Researcher: This site asks a binder to handle two chemistries at once. Helices carry a greasy patch of Ile17, Ala18, Val21, Met22, Leu67 and Val73. Around it lie charges of both signs: Asp26, Glu29, Glu79 and Glu89 against Arg75, Arg80 and Arg97. The target is an HD-GYP domain-containing protein from Pseudomonadota, and the binder is a nanobody, numbered straight along its chain.
Target sequence: MDGSGYPRRLGEQDLGIAERVMAIADIFEALTAADRPYKAPKTLSESVKILVGMARDGHIDGQLLELFLSSGVYRQYAERFLRAAQIDEVDVAYWLRQMRCPA
Starting nanobody, our first template: EVQLVESGGGLVQPGGSLRLSCAASGVTDDSNTMGWFRQAPGKGREFVATHLRSRYKDRTNYADSVKGRFTISRDNAGNSVYLQMNSLRAEDTAVYYCLFIQLGPDSSHDLSLYWGQGTQVTVSS

Predicted starting complex, target first:
Amino acid sequence: MDGSGYPRRLGEQDLGIAERVMAIADIFEALTAADRPYKAPKTLSESVKILVGMARDGHIDGQLLELFLSSGVYRQYAERFLRAAQIDEVDVAYWLRQMRCPA
Amino acid sequence: EVQLVESGGGLVQPGGSLRLSCAASGVTDDSNTMGWFRQAPGKGREFVATHLRSRYKDRTNYADSVKGRFTISRDNAGNSVYLQMNSLRAEDTAVYYCLFIQLGPDSSHDLSLYWGQGTQVTVSS
């Protein structure tokens, strides 16, 4: 067992849903960050498109991305941390369908 | 700490209607999401509908399977969420869970997520 307080047969995949959704939020923050001198920050819709592509490629957990989008956490995040010019419309239902389509 | 109390589930015939309610207590921030997920026997939890309350623009989202049949709404105070379920089908049978989720006040990485105890909806002849 590599973590105090966890059962021996459980690992990182047993972290609470909130903590796992915040892992998605970390990637989202990296995509939208405006503090780099040579990179334009992504808009909200561009960032969602990239995250969906990552989920379809198996790089991130698609079920957690579904929660991030369907719960509105991505929007709460955007309203706090993105510049107004980055906040554009996102069709959540469309992207949820895209994650469920066969490649 | 947020606490959620769901009500309104029951047994109904196909084509019937039900209205679910969820009351939140302990809410401290004006920007949050309330909504509904459901879980049928032997399946994982499935998104149904969400309502984002925001200082900018409130938003709703629906799963494709319920769009046009279910309507999510929120009271004026924003502490209760409702799900009007019309044209119910057998596949809507599930335990429906109220969800409350919000980012914390101090950090981009704080998240509060709460589930209710669930209310059973059964659609059967």

Modeller: One caution first: every structure and every binding outcome here is computed from modelled complexes, and none is measured. In the starting model, the third binding loop (CDR3) covers the greasy patch, while CDR1 and CDR2 reach towards Ser71, Arg75, Gln76 and Glu79.

Researcher: Quick check on Ile101Tyr/Pro105Tyr/Ser108Val: gain, loss or wash?

Modeller: Loss, and a large one by prediction. All three positions are in CDR3. In the template, Ile101 packs against Ser71 and Val73 and its backbone hydrogen-bonds to Gln76. Ser108 hydrogen-bonds to Glu29 and rests on Tyr77, while Pro105 hardly reaches Arg80. The mutant cannot be placed reliably, so there are no new contacts to read. One possible factor is that valine cannot replace serine's hydrogen bond to Glu29. The template stays.

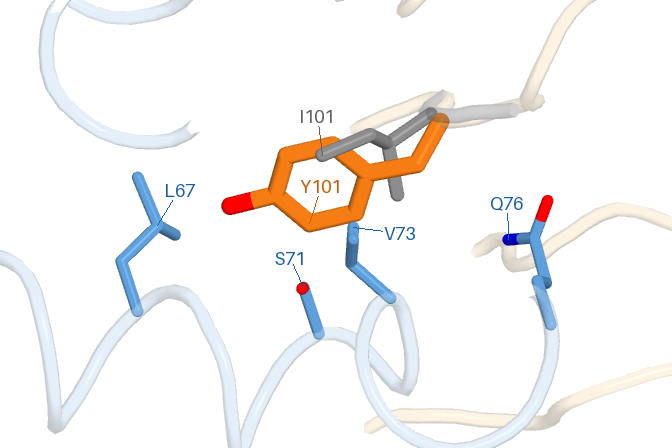
Ile101Tyr laid onto the earlier design's pose, with the old side chain in gray, the new one in orange, and target residues Leu67, Ser71, Val73 and Gln76 in blue. Dashes in these pictures mark polar contacts in a single prediction; the text goes by what most predictions agree on, which may be fewer bonds.

Researcher: After Lys57Gly/Ile101Leu/Ser108Pro, does binding to the target go down?

Modeller: Yes, it is predicted to go down. Lys57, in CDR2, only grazes Glu79, and glycine touches nothing steadily. Leu101 keeps Val73 and the backbone bond to Gln76 but loses Ser71. Pro108 packs on Tyr77 and Phe81 without the bond to Glu29. Elsewhere, Asp64 gains a salt bridge with Arg100. Proline's side chain has no hydrogen-bonding group, which may leave Glu29 poorly satisfied, but the substitutions are not separated. We keep the template.

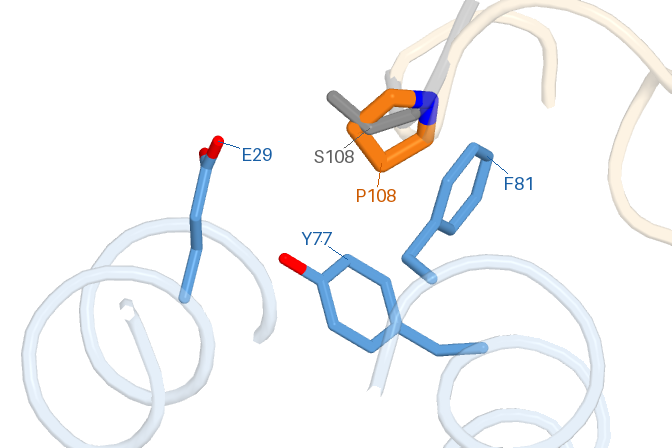
Ser108Pro, shown with target residues Glu29, Tyr77 and Phe81.

Researcher: Would Gln102Ser/Leu103Phe strengthen how the binder grips the target?

Modeller: No, the predicted grip is much weaker. Leu103 sits mid-CDR3, packing on Met22, Gln76 and Tyr77 while its backbone bonds to Gln76 and Arg80. Its neighbour Gln102 makes only marginal contact with Gln76. With both changed, the model finds no dependable placement. Phenylalanine is as greasy as leucine but bulkier, so size may be the trouble. The template is unchanged.

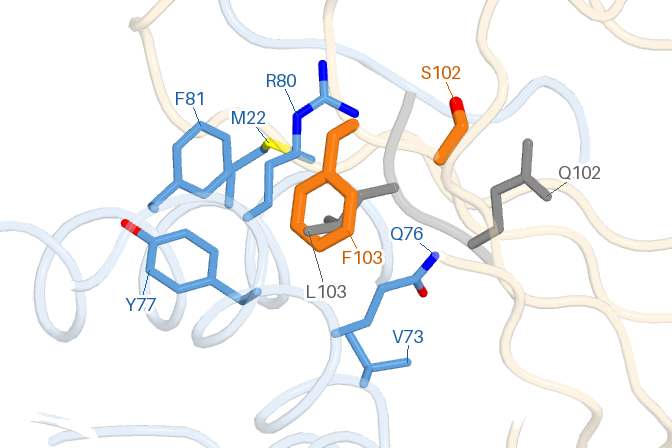
Leu103Phe and Gln102Ser, shown with target residues Met22, Val73, Gln76, Tyr77, Arg80 and Phe81.

Researcher: Predict the consequence of Leu52Phe/Tyr56Phe for target engagement.

Modeller: Probably weaker engagement. Both residues are in CDR2. Leu52 packs on Arg75 and Gln76, and Phe52 keeps both and adds Glu79. Position 56 packs on Glu79 before and after. The contacts therefore look no poorer, and they do not explain the drop. Neither substitution is carried forward.

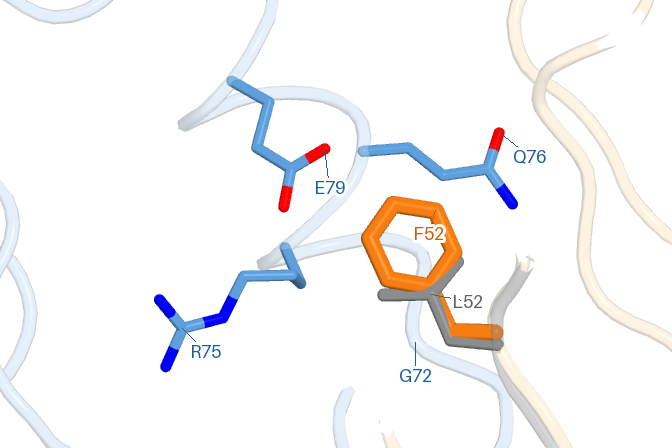
Leu52Phe, shown with target residues Gly72, Arg75, Gln76 and Glu79.

Researcher: And with Arg59Lys/Asp110Glu, does the binder attach better than before?

Modeller: No, it is expected to attach less well. Arg59, in CDR2, forms a salt bridge with Glu89 and packs on Arg75, despite the like charge there. Lys59 keeps the salt bridge and the awkward like charge but loses the packing. In CDR3, residue 110 just brushes Met22 either way. Lysine's slimmer end may cover Arg75 less well. The template holds.

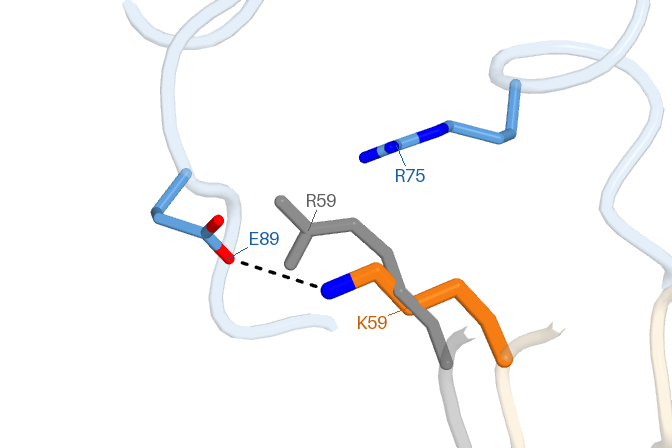
Arg59Lys, shown with target residues Arg75 and Glu89.

Researcher: Asp29Glu/Tyr56Phe/Leu103His: gain, loss or wash?

Modeller: A large predicted loss. Asp29, in CDR1, lies at the edge of contact with Arg80, Tyr56 packs on Glu79, and Leu103 fills its place between Met22, Gln76 and Tyr77. The mutant has no trustworthy pose, so its contacts cannot be compared. Histidine is more polar than leucine and may suit that partly greasy spot poorly, though the other two changes could also contribute. We stay with the template.

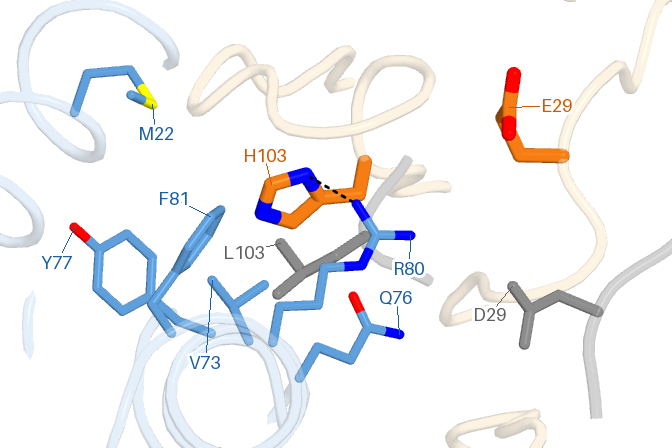
Leu103His and Asp29Glu, shown with target residues Met22, Val73, Gln76, Tyr77, Arg80 and Phe81.

Researcher: After Ser31Ile/His109Arg, is binding going down?

Modeller: No, it is predicted to go up. In CDR1, Ser31 scarcely meets Gln76 and Glu79, whereas Ile31 packs on Gln76 and Arg80 and its backbone bonds to Arg80. In CDR3, His109 has a hydrogen bond to Asp26, and Arg109 forms salt bridges with Asp26 and Glu29. Gly104 loses its backbone bond to Arg80. A firm positive charge plausibly suits that acidic pair, but the two substitutions share the credit. Both enter the new template.

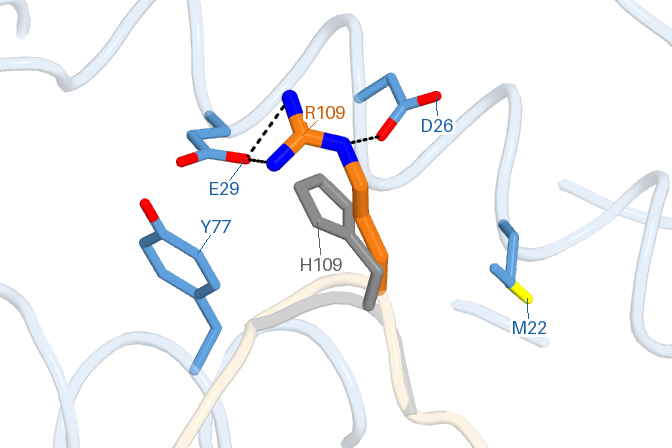
His109Arg, shown with target residues Met22, Asp26, Glu29 and Tyr77.

Researcher: On that template, would Leu52Ile/Ile101Thr/Gly104Ser strengthen the grip?

Modeller: Yes, the modelled grip strengthens. Ile101 now packs on Leu67 and Val73. Thr101 gives up Leu67 but keeps Val73 and the backbone bond to Gln76, and its side chain adds hydrogen bonds to Gln76 and to the backbone of Ser71. Ile52 packs on Gly72 and Arg75 instead of Arg75 and Gln76. Ser104 regains a backbone bond to Arg80.

The whole pose shifts, too. Leu99 reaches Ser71, Leu103 reaches Met22, and Pro105's backbone bonds to Arg80, while Asp29 loses a salt bridge with Arg80 and Ile31 loses its hold on Gln76 and Arg80. Threonine's added polarity may suit Ser71 and Gln76, but nothing isolates it. All three substitutions join the template.

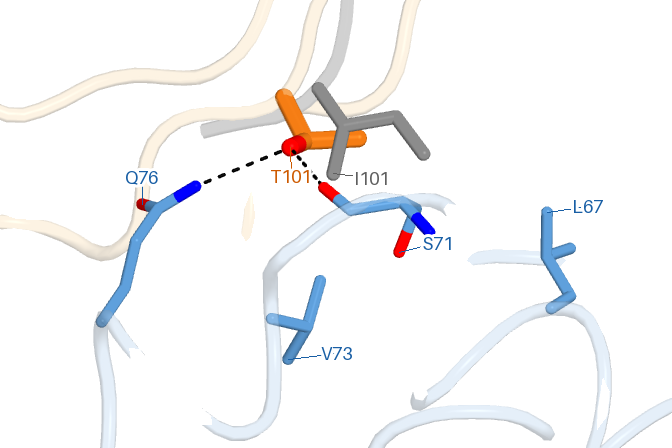
Ile101Thr, shown with target residues Leu67, Ser71, Val73 and Gln76.

Researcher: Predict the consequence of Ile31Thr/Tyr56Asp/Asp106Gly for engagement.

Modeller: Probably no change. In the shifted pose Ile31 only skims Gln76 and Glu79, and Thr31 does the same. Asp56 replaces tyrosine's packing on Glu79 with a like charge beside it. Gly106 loses the backbone bond that Asp106 makes to Arg80.

Elsewhere, Ile52 gains Tyr74, Lys57 gains a salt bridge with Glu89, and Leu103 trades packing on Tyr77 for a backbone bond to Arg80, while Pro105 loses its own. These gains and losses may simply offset one another. The template remains as it is.

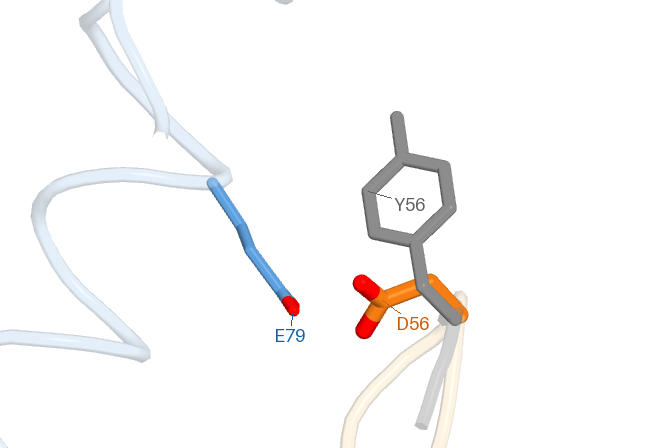
Tyr56Asp, shown with target residue Glu79.

Researcher: With Arg59Tyr/Asp106Tyr/Leu113Trp, does the binder attach better than before?

Modeller: Yes, it is predicted to attach better. Late in CDR3, Leu113 packs on Ile17 and Ala18 and pairs backbone to backbone with Asp14. Trp113 keeps that pairing and spreads over Ile17, Val21, Leu67 and Ser71. Tyr59 still packs on Arg75 and now hydrogen-bonds to it, giving up the salt bridge with Glu89 and the like-charge clash. Tyr106 touches nothing steadily.

Asp29 regains its salt bridge with Arg80, and Ile31 its hold on Gln76 and Arg80. Thr101 loses Val73, and Pro105 its backbone bond. Tryptophan's large greasy surface is a likely contributor, though not a proven one. The template takes all three.

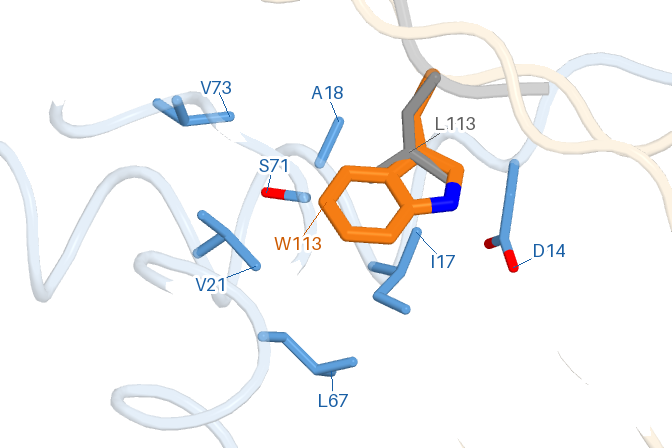
Leu113Trp, shown with target residues Asp14, Ile17, Ala18, Val21, Leu67, Ser71 and Val73.

Researcher: Ile52Glu/Tyr59Arg/Thr101Leu: gain, loss or wash?

Modeller: Loss, again large in the predictions. Glu52 forms a salt bridge with Arg75 and still packs on Gly72. Arg59 regains Glu89 but sits by Arg75 with like charge. Leu101 packs on Val73 and keeps its backbone bond to Gln76, but both side-chain hydrogen bonds, to Gln76 and to the backbone of Ser71, are gone.

Around them, Tyr56 gains Glu79, Lys57 a backbone bond to Arg75, and Asp64 a salt bridge with Arg100, while Thr33 loses Gly72, Phe47 loses Leu96 and Ser54 loses Glu79. Leucine cannot make threonine's side-chain hydrogen bonds, which may be part of the cost. The template stands.

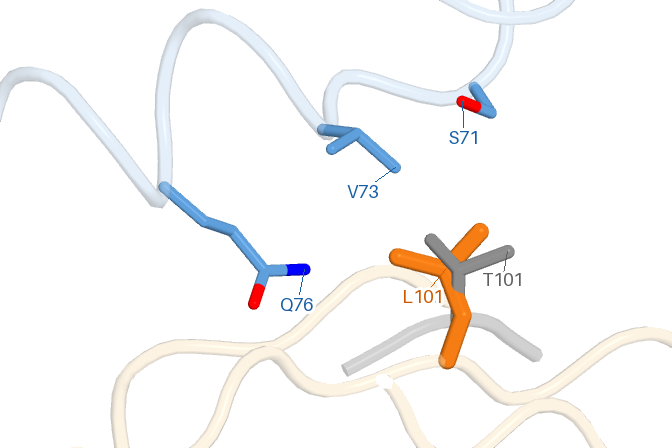
Thr101Leu, shown with target residues Ser71, Val73 and Gln76.

Researcher: After Thr33Asp/Gln102His, does binding go down?

Modeller: Yes, the model expects it to fall. Thr33, in CDR1, packs on Ser71 and Gly72 and hydrogen-bonds to Gln76 and to the backbone of Ser71. Asp33 keeps Gly72 and Gln76 but loses Ser71 entirely. Residue 102 stays marginal to Gln76 and Arg80. Thr101 also drops its bond to the Ser71 backbone, though it gains Val73. Thr50 gains packing on Ser71, and Tyr59 a bond to Glu89. Aspartate's negative charge may fit poorly beside Ser71. No change to the template.

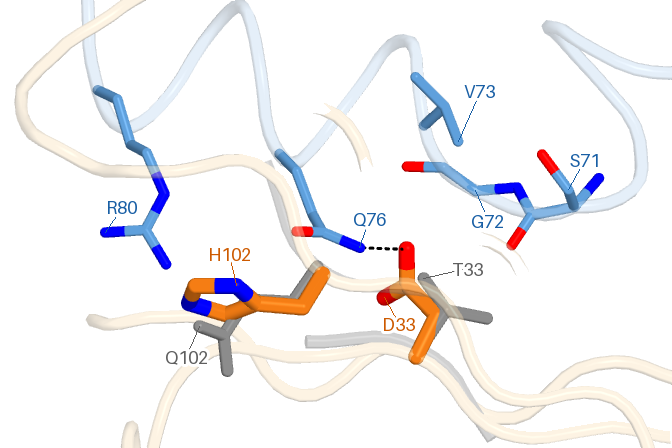
Thr33Asp and Gln102His, shown with target residues Ser71, Gly72, Val73, Gln76 and Arg80.

Researcher: Would Asp29Ile/Thr101Ser/Ser107Asp strengthen the grip?

Modeller: No, it is predicted to weaken it greatly. Ile29 has no steady contact, so the salt bridge with Arg80 disappears. Ser101 keeps the bonds to the Ser71 backbone and from its own backbone to Gln76, but loses the side-chain bond to Gln76. Ser107 merely grazes Phe81, and Asp107 finds no lasting partner.

The pose shifts: Trp113 bonds to Ser71 and packs on Val73, and Trp115 reaches Leu67, but Thr33 loses Gly72 and Leu103 loses Met22 and Phe81. An uncharged isoleucine cannot answer Arg80, which may matter here. The template is retained.

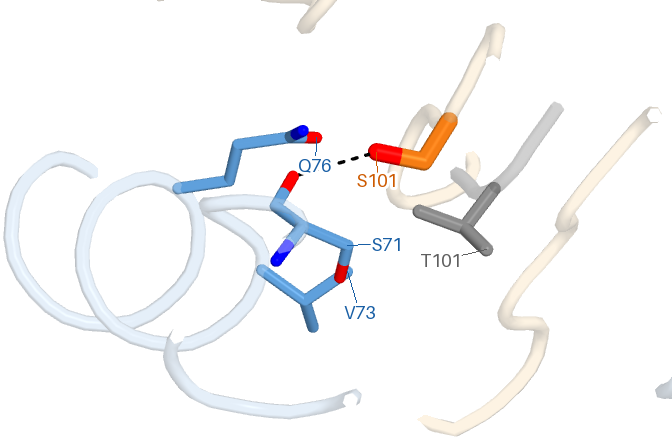
Thr101Ser, shown with target residues Ser71, Val73 and Gln76.

Researcher: Predict the consequence of Tyr59Asp/Ser108Val.

Modeller: Probably weaker engagement. Asp59 forms a salt bridge with Arg75 but loses tyrosine's packing. Ser108 now rests on Tyr77 and Phe81, and Val108 keeps only Phe81. Contacts also vanish between Thr33 and Gly72, Ser54 and Glu79, and Lys57 and Glu89. Aspartate is much smaller than tyrosine, so the lost surface may outweigh the gained charge pairing. We keep what we have.

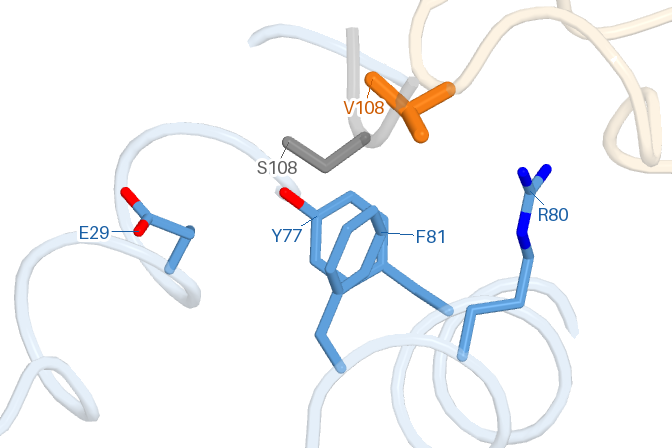
Ser108Val, shown with target residues Glu29, Tyr77, Arg80 and Phe81.

Researcher: With Thr33Lys/Arg109Lys, does the binder attach better?

Modeller: No, it is predicted to attach far less well. Thr33 has its contacts with Ser71, Gly72 and Gln76 to lose, and Arg109 its salt bridge with Asp26. The model cannot settle on a pose for the mutant. Lys109 keeps the positive charge, so the long, charged Lys33 may be the harder one to accommodate, but the pair is not separated. The template is untouched.

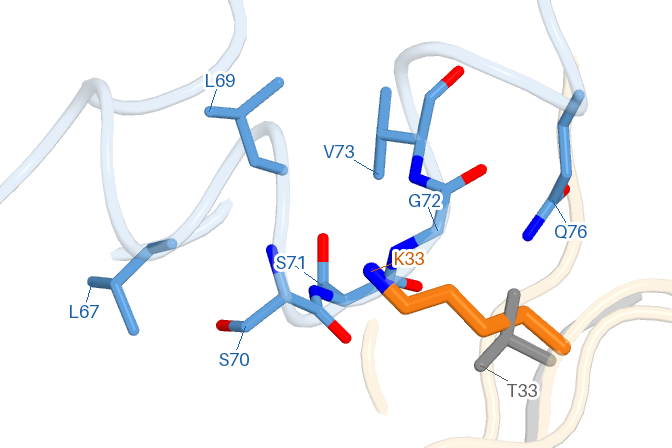
Thr33Lys laid onto the earlier design's pose, shown with target residues Leu67, Leu69, Ser70, Ser71, Gly72, Val73 and Gln76.

Researcher: Ser54Ala/Tyr114Lys: gain, loss or wash?

Modeller: A wash, by prediction. In CDR2, Ala54 packs on Glu79 just as Ser54 does. At the end of CDR3, Tyr114 packs on Gln13, and Lys114 has no steady contact. That contact perhaps contributes little. With no gain, the template stays.

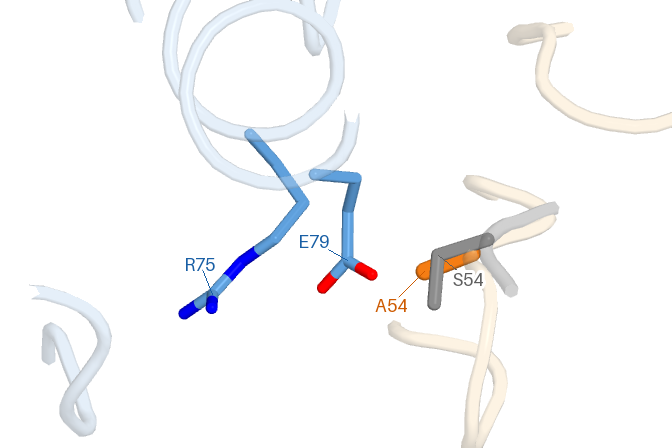
Ser54Ala, shown with target residues Arg75 and Glu79.

Researcher: After Ser107Asp/Trp113Arg, does binding go down?

Modeller: Yes, steeply, according to the model. Arg113 packs on Ile17 and Ala18 but loses Val21, Leu67, Ser71 and the backbone pairing with Asp14. Leu111 also loses Val21, and Asp107 again has no steady contact. A charged side chain is probably a poor match for this greasy patch. The template does not change.

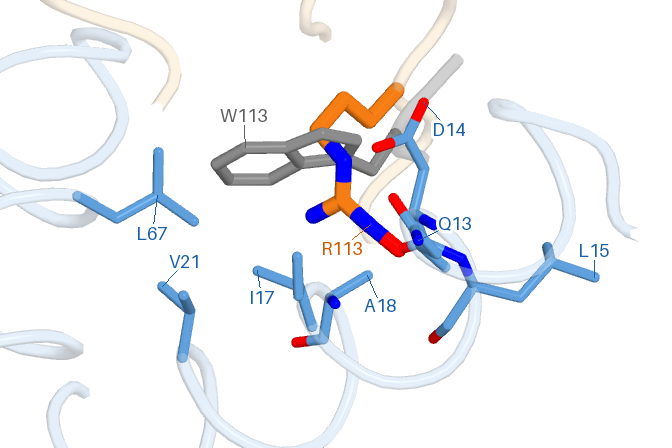
Trp113Arg, shown with target residues Gln13, Asp14, Leu15, Ile17, Ala18, Val21 and Leu67.

Researcher: So which design stands at the end?

Modeller: The template completed by Arg59Tyr/Asp106Tyr/Leu113Trp. It also carries Ser31Ile, Leu52Ile, Ile101Thr, Gly104Ser and His109Arg, and its predicted binding is far better than the starting design's.
Final sequence: EVQLVESGGGLVQPGGSLRLSCAASGVTDDINTMGWFRQAPGKGREFVATHIRSRYKDYTNYADSVKGRFTISRDNAGNSVYLQMNSLRAEDTAVYYCLFTQLSPYSSRDLSWYWGQGTQVTVSS

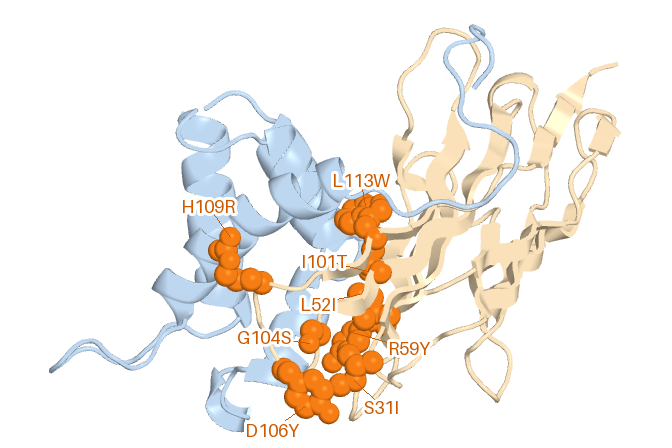
The whole final complex, with the target in pale blue, the binder in pale orange, and the side chains that differ from the start as orange spheres.

Researcher: What does this target want from a binder?

Modeller: The predictions favor greasy side chains over the helix patch: Leu111 and a broad Trp113 on Ile17, Val21 and their neighbours, with Leu103 beside Met22 and Tyr77. Both replacements tried at 103, phenylalanine and histidine, coincide with large losses.

Next to the patch, they favor small polar residues. Thr33 and Thr101 serve Ser71 and Gln76, and charge at 33 or leucine or serine at 101 accompanies weaker predictions. Ser108 also looks worth keeping, since neither valine nor proline helps.

At the rim, charge should oppose charge: Arg109 towards Asp26, and Asp29 towards Arg80. Near Arg75, Tyr59 and Ile52 do better than the charged alternatives tried on the later template, even those that form salt bridges. Avoid Asp107, which appears in two mutants with heavy losses, though never alone. Positions 54 and 114 seem more forgiving. Most substitutions arrive in groups, so treat these as leanings to test one at a time.